# Swaps in a minibinder against Protein yippee-like

The surface that this binder covers on Protein yippee-like consists mostly of loops, alongside a helical stretch and a little strand. All structures and outcomes here are computed predictions, not laboratory measurements.

Target sequence: MVKLTKAKTFQAYLDSCHRRYSCVHCRAHLANHDDLISKSFQGSQGRAYLFNSVVNIGCGPAEERHLLTGLHAVADIYCENCHTTLGWKYERAFELSQKYKEGKFIIELSHMIKDNGWD

Starting minibinder, 90 residues: GRPMSEKQLKFFLITAKLIVEVFPEDKEVKKEVARLEKEFAKALKEKGYDVKIYNKYLDKLAELIIERNPDVLAPIMLKVEKKAGVHDNQ

The two are predicted to dock like this:
Amino acid sequence: MVKLTKAKTFQAYLDSCHRRYSCVHCRAHLANHDDLISKSFQGSQGRAYLFNSVVNIGCGPAEERHLLTGLHAVADIYCENCHTTLGWKYERAFELSQKYKEGKFIIELSHMIKDNGWD
Amino acid sequence: GRPMSEKQLKFFLITAKLIVEVFPEDKEVKKEVARLEKEFAKALKEKGYDVKIYNKYLDKLAELIIERNPDVLAPIMLKVEKKAGVHDNQ
């Protein structure tokens, strides 16, 4: 019997999620739809989604930036499996009105696909 | 200081409007929003269109939301960002 082994390609699997988002390049699982906070964000390449939690990502260094909504410390995030840039993480928000973003993740829609909920 | 942008002014005004809409039966909220709008306008007239004035009064609106129901801060601010066309972008 020939065993076709599909090597594990990324660390965390979201197989129990009824709806998930995956990296468009490598199909690494990125986020559970249940962690979606908002679909109304924008990135440099179009629409972006704000998530409470993500998996299989790495963070770059946090840098302070004056965004249109105020001063934030943000870190670029990338797919840990294929190293494509995905979006950013809000490490800190200096304005009280923006503190709800702290610890949350933006992934640009162009970098992910929906690969569950097929049925 | 840094000058306030037209988008920041719009952001403040839409925030004030949405707070009243979220708490429609709370007459103290309506009173406090009106007071903050008047103080904001007075500060701009006396001290110029400085981003620090915008930040101060936007935070006062955020405090009002938190005082009433902190759980609605995020929904309000997300809606303001959408309505004002102000999105964080890298």
């Amino acid at each position: 019997m020939v065993k076709l082994t599909k090597a594990k390609t990324f660390q965390a699997y979201l197989d129990s999620c009824h709806r998930r988002y995956s990296c468009v390049h490598c199909r690494a699982h990125l986020a559970n739809h249940d962690d979606l906070i908002s679909k109304s964000f924008q990135g440099s390449q179009g629409r972006a989604y704000l998530f409470n939690s993500v998996v299989n990502i790495g963070c770059g260094p946090a840098e302070e930036r004056h965004l249109l909504t105020g001063l934030h410390a943000v870190a670029d995030i990338y797919c840990e499996n294929c190293h494509t840039t995905l979006g950013w993480k809000y490490e800190r928000a200096f304005e009280l009105s923006q503190k709800y973003k702290e610890g949350k993740f933006i992934i640009e829609l162009s970098h992910m696909i929906k690969d569950n909920g097929w049925d | 200081g840094r000058p306030m942008s037209e988008k920041q002014l719009k952001f403040f005004l839409i925030t004030a409007k949405l707070i009243v809409e979220v708490f429609p039966e709370d007459k103290e909220v309506k009173k406090e929003v009106a007071r903050l709008e008047k103080e904001f306008a007075k500060a701009l007239k006396e001290k110029g269109y400085d981003v620090k004035i915008y930040n101060k009064y936007l935070d006062k609106l955020a405090e009002l939301i938190i005082e009433r129901n902190p759980d609605v801060l995020a929904p309000i601010m997300l809606k303001v960002e959408k309505k004002a066309g102000v999105h964080d972008n890298q």

The binder's third and fourth helices lie against target Glu95, Leu96, Ser97 and Tyr100. Its tail reaches the target loops around Ser40–Gln42 and Leu67–Thr69. Each candidate makes one swap in the binder and is compared with the running best, initially the starting design. A swap is carried forward only if predicted affinity rises.

## Candidate 1: Leu78→Ile

What follows when Leu78 in helix 4 becomes its isomer, isoleucine?

Result: Predicted affinity is about the same, and leucine stays. Both side chains rest against target Tyr100, with leucine also reaching Ile37 and isoleucine Ser38. The site seems to accept either hydrophobic shape.

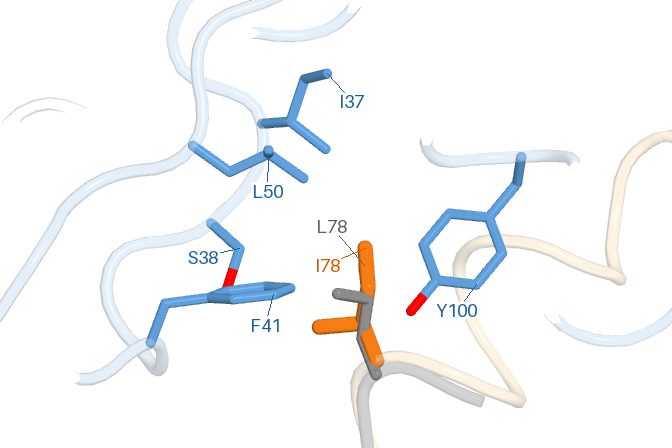
Leu78→Ile, with the old side chain gray, the new one orange and target residues, including Ile37, Ser38 and Tyr100, blue. The close-ups each come from a single predicted structure, whose polar contacts are dashed; the discussion ignores those that don't recur across predictions.

## Candidate 2: Leu73→Phe

How does an aromatic ring fare in place of Leu73 in helix 4?

Result: Predicted affinity rises, making this the running best. Leucine only grazes target Leu96, whereas phenylalanine lies against Ser97 and Tyr100, probably filling space that leucine cannot. Binder Asp59 also gains a hydrogen bond to target Ser97, although binder Ala74 and Met77 lose contact with Tyr100 and Ser97, respectively.

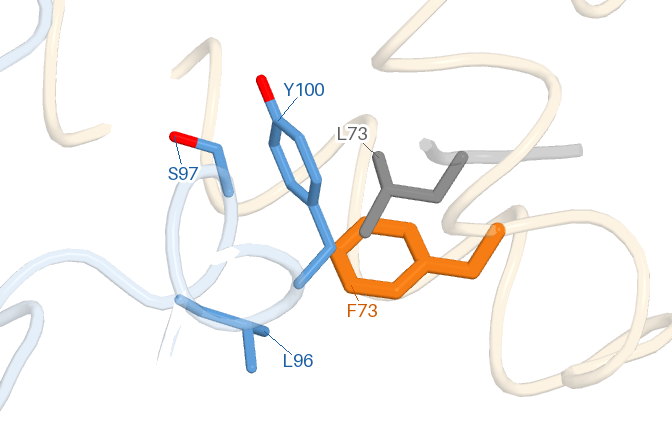
Leu73→Phe beside target Leu96, Ser97 and Tyr100.

## Candidate 3: His87→Phe

Does it matter if His87 in the tail becomes phenylalanine?

Result: Predicted affinity holds steady, so histidine remains. Contact shifts from target Phe41 to neighboring Gln42, which may amount to an even trade.

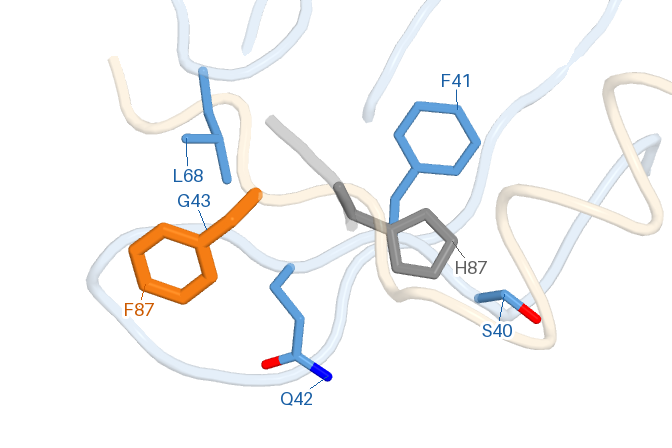
His87→Phe with target Ser40, Phe41 and Gln42.

## Candidate 4: Phe11→Leu

What is the effect of exchanging Phe11 in helix 1 for leucine?

Result: This candidate is expected to be a stronger binder and becomes the running best. Neither residue makes much contact: phenylalanine brushes target Gln98, and leucine Thr69. Nearby, however, binder Gln8 now meets target Leu68, so the smaller side chain may help indirectly by letting helix 1 settle against that loop.

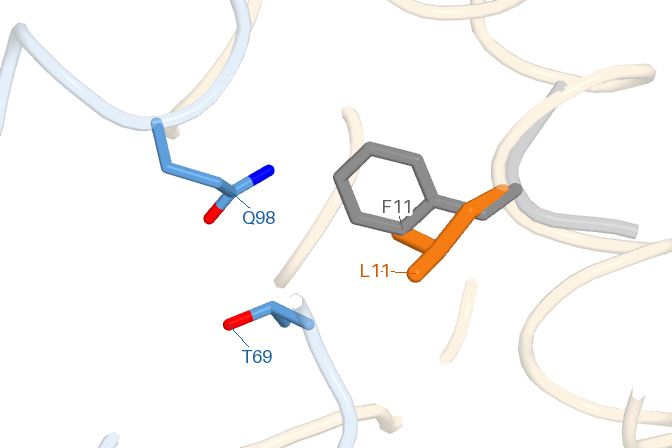
Phe11→Leu near target Thr69 and Gln98.

## Candidate 5: His87→Asn

How does the design respond to the smaller, polar asparagine at tail position 87?

Result: There is little change in predicted affinity, and the swap is set aside. In the current running best, histidine leans on target Gln42. Asparagine does likewise, suggesting that this contact needs no ring.

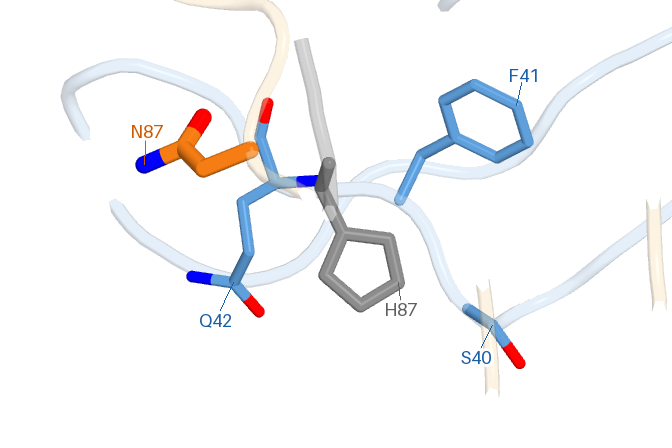
His87→Asn alongside target Ser40, Phe41 and Gln42.

## Candidate 6: Ala74→Leu

What happens when Ala74 in helix 4 grows into leucine?

Result: Predicted affinity falls sharply, so alanine stays. Leucine turns a glancing contact with target Tyr100 into a fuller one, which by itself does not explain the fall. One possibility is that its bulk keeps helix 4 from seating properly.

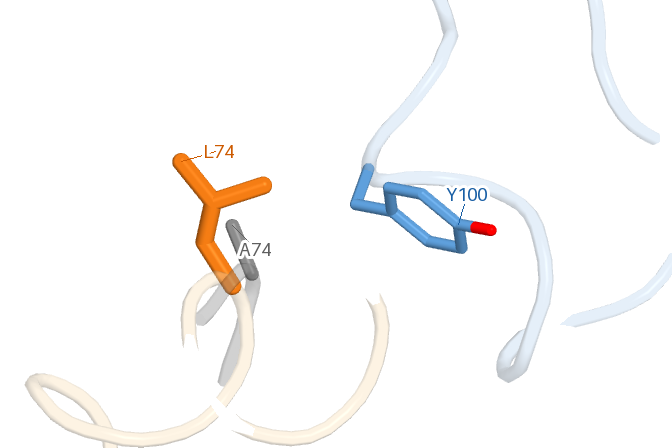
Ala74→Leu next to target Tyr100.

## Candidate 7: Tyr54→Phe

What comes of removing the hydroxyl from Tyr54 in helix 3?

Result: Predicted affinity rises, and Phe54 joins Phe73 and Leu11 in the running best. Either ring only skims target Leu68 and Thr69, so the benefit may be indirect. Binder Glu81 gains a hydrogen bond to target Gln98 while losing its salt bridge to Lys101, and binder Ala74 regains contact with target Tyr100. Binder Asp59 also comes close to the like-charged target Glu95. These mixed changes single out no cause.

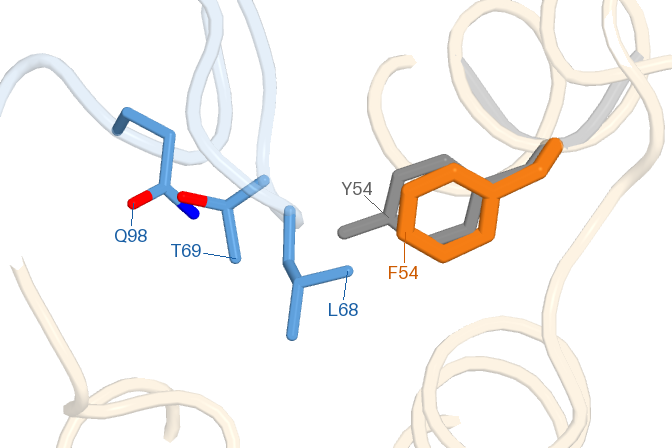
Tyr54→Phe with target Leu68, Thr69 and Gln98.

## Candidate 8: Lys82→Glu

How does reversing the charge of Lys82 in helix 4 play out?

Result: A weaker binder is expected, and lysine is retained. Lysine lies against target Ser40, which the shorter glutamate hardly reaches. Lost packing may contribute, as may placing another negative charge beside binder Glu81.

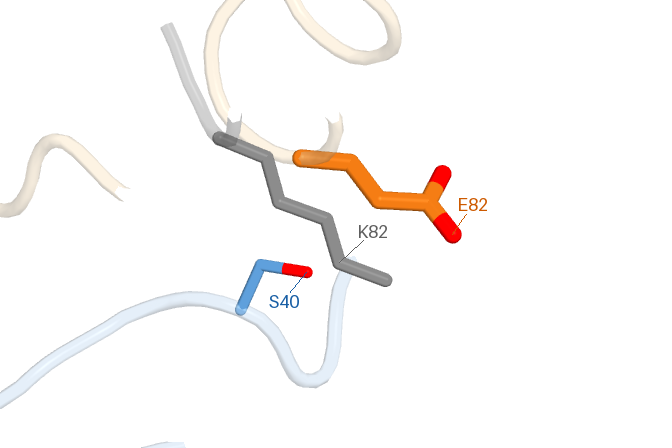
Lys82→Glu near target Ser40.

## Candidate 9: His87→Asp

What does an acidic aspartate do in place of His87 in the tail?

Result: Predicted affinity falls, and histidine stays. In this running best, histidine hydrogen-bonds to target Ser40, rests on Phe41 and pairs its backbone with that of Gln42. Aspartate merely sits against Gln42. It plausibly pays for bringing a charge into the interface without those hydrogen bonds.

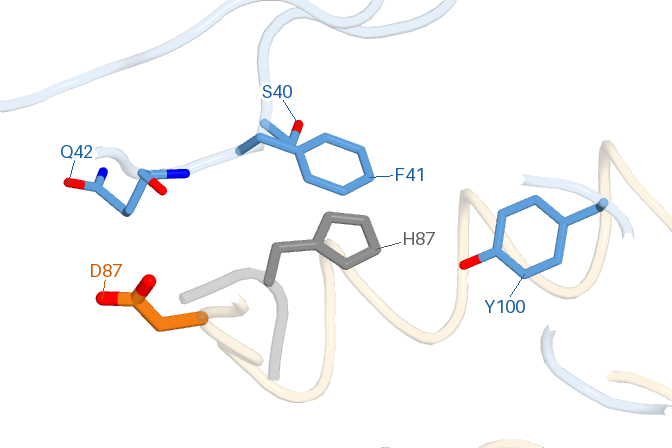
His87→Asp among target Ser40, Phe41, Gln42 and Tyr100.

## Candidate 10: Asn55→Arg

What if Asn55 in helix 3 becomes a long, positively charged arginine?

Result: The candidate is expected to be a much weaker binder and is dropped. Asparagine fits against target Glu95. Despite its complementary charge, arginine forms no salt bridge and only brushes Glu95, Leu67 and Gly70. It may be too long to use this spot.

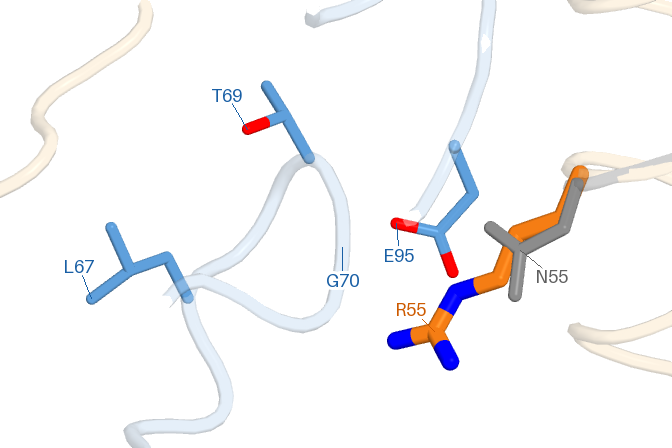
Asn55→Arg with target Leu67, Gly70 and Glu95.

## Candidate 11: His87→Ile

How does the branched, nonpolar isoleucine compare with His87 in the tail?

Result: Predicted affinity falls steeply, leaving the running best unchanged. Isoleucine keeps contact with target Phe41 but loses the hydrogen bonds to Ser40 and Gln42. Nonpolar character alone is a doubtful explanation, since phenylalanine is tolerated, albeit in an earlier design lacking those bonds. Branching next to the backbone may also disturb the tail's shape.

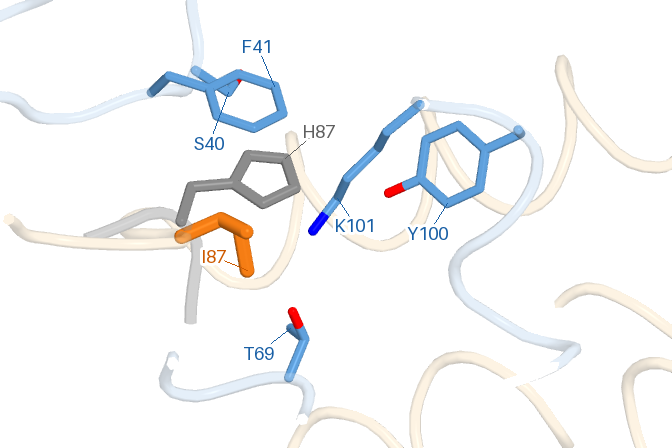
His87→Ile beside target Ser40, Phe41 and Thr69.

## Candidate 12: Lys82→Thr

What follows from putting a short, uncharged threonine at position 82 in helix 4?

Result: A far weaker binder is predicted, so lysine stays. Threonine preserves the contact with target Ser40 and even adds a hydrogen bond, so local contacts do not account for the outcome. Its low preference for helices might unsettle helix 4.

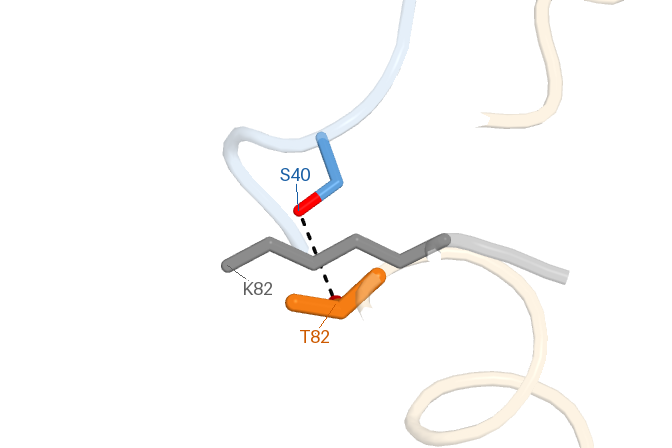
Lys82→Thr next to target Ser40.

## Candidate 13: Met77→Leu

Does exchanging Met77 in helix 4 for leucine make a difference?

Result: Predicted affinity falls a long way, and methionine is kept. Both residues touch target Tyr100, but with leucine, binder Val86 loses contact with target Thr69 and binder His87 loses its bond to target Ser40. Flexible, unbranched methionine may allow a fit that leucine cannot copy.

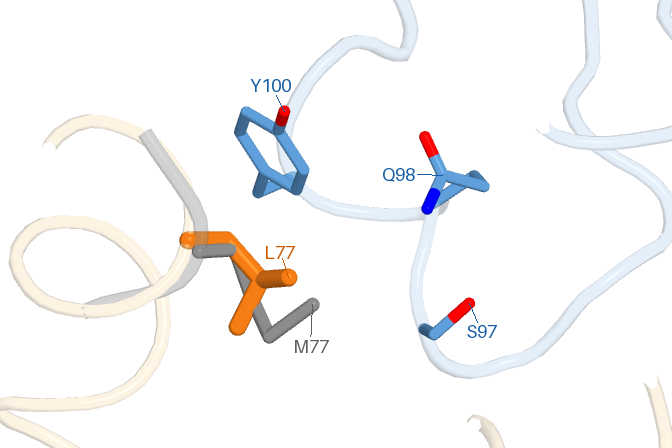
Met77→Leu with target Ser97, Gln98 and Tyr100.

## Candidate 14: Asn89→Ser

What happens when Asn89, near the tip of the tail, shrinks to serine?

Result: This is expected to be a weaker binder, and the swap is discarded. Asparagine's backbone hydrogen-bonds to the backbone of target Gln42, whereas serine only grazes Gln42 and Leu67. Binder His87 also lets go of target Ser40 and Phe41, suggesting that the tail shifts.

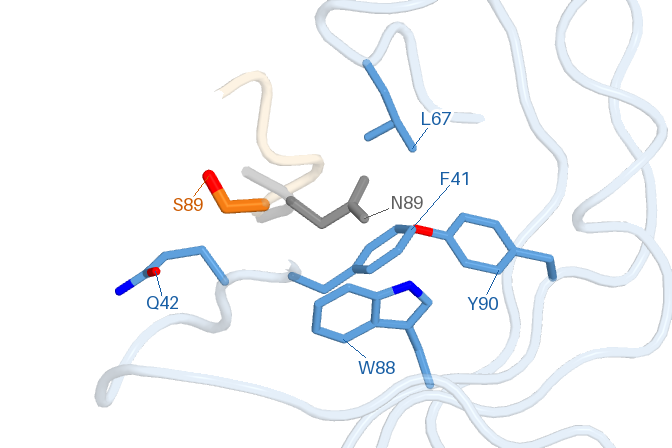
Asn89→Ser near target Phe41, Gln42 and Leu67.

## Candidate 15: Asn89→Trp

How does a large tryptophan fare at the same tail position?

Result: Predicted affinity falls, so asparagine remains. Tryptophan reaches target Ser44 and Trp88, but the backbone bond to Gln42 disappears. The new packing apparently fails to make up for what is lost.

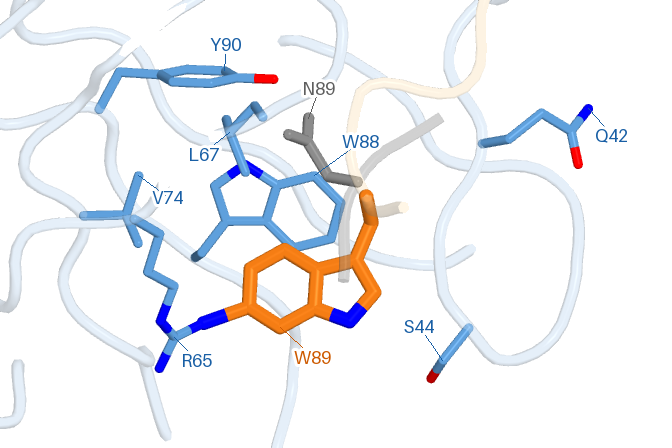
Asn89→Trp among target Gln42, Ser44 and Trp88.

## Candidate 16: Ala41→Val

What is the effect of replacing Ala41 in the binder's helix 2 with valine?

Result: Predicted affinity falls greatly, and alanine is retained. Neither residue has a consistent contact with the target, so direct interactions offer no explanation. Valine is bulkier and less suited to helices, and it may disturb the binder's own fold.

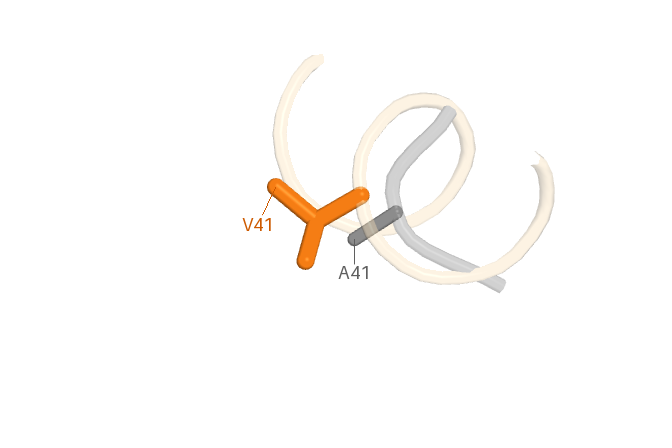
Ala41→Val, with no target residue near enough to be drawn.

## Candidate 17: Asn89→Thr

What does threonine, polar and similar in size, do in place of Asn89 in the tail?

Result: The prediction is for a weaker binder, and asparagine stays. Threonine meets target Gly43 but, like serine and tryptophan, lacks the backbone bond to Gln42. Asparagine may favor a backbone shape that permits this bond.

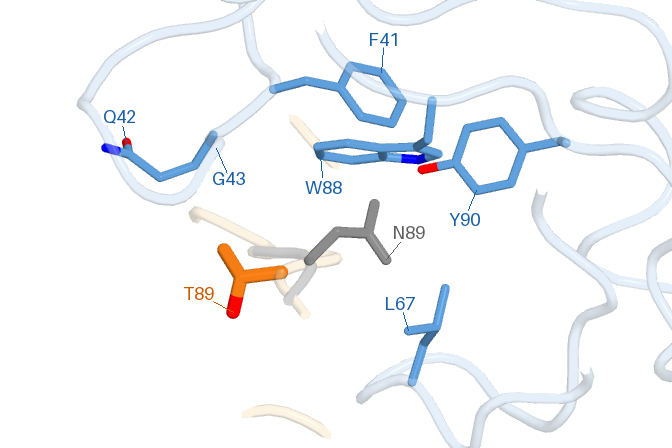
Asn89→Thr alongside target Phe41, Gln42 and Gly43.

## The overall best: Phe11→Leu/Tyr54→Phe/Leu73→Phe

Candidate 7 is the overall best. It is expected to be a much stronger binder than the starting design, and its interface is modelled with confidence.

Final sequence: GRPMSEKQLKLFLITAKLIVEVFPEDKEVKKEVARLEKEFAKALKEKGYDVKIFNKYLDKLAELIIERNPDVFAPIMLKVEKKAGVHDNQ

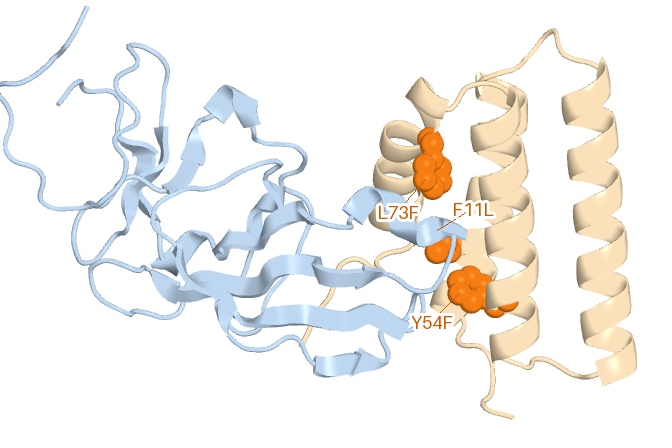
The whole final complex, with the target pale blue, the binder pale orange and the side chains of Phe11→Leu/Tyr54→Phe/Leu73→Phe as orange spheres.

## What this target wants from a binder

The predictions favor closely fitted, largely hydrophobic cover over target Leu96, Ser97 and Tyr100. Binder Leu58, Ala62 and Ile66 supply it from helix 3. In helix 4, the preference is for phenylalanine at 73, small alanine at 74, flexible methionine at 77, and leucine or isoleucine at 78. At the fringe, leucine is favored at 11 and phenylalanine at 54.

Polar contacts surround this patch. Binder Asp59 hydrogen-bonds to target Leu96 and Ser97, binder Gln8 to the backbone of target Leu68, and binder Glu81 to target Gln98 and Tyr100. The Gln98 bond vanishes in every candidate after the seventh, wherever the swap lies, so its loss says little about any one side chain. In the tail, the predictions favor keeping His87 and Asn89, whose backbones pair with target Gln42, although phenylalanine and asparagine are tolerated at 87 in earlier designs.

In the binder, the predictions argue against leucine at 74 or 77, arginine for Asn55, glutamate or threonine for Lys82, aspartate or isoleucine at 87, serine, threonine or tryptophan at 89, and valine at 41, away from the interface. An added contact or an opposite charge is not enough by itself to raise predicted affinity.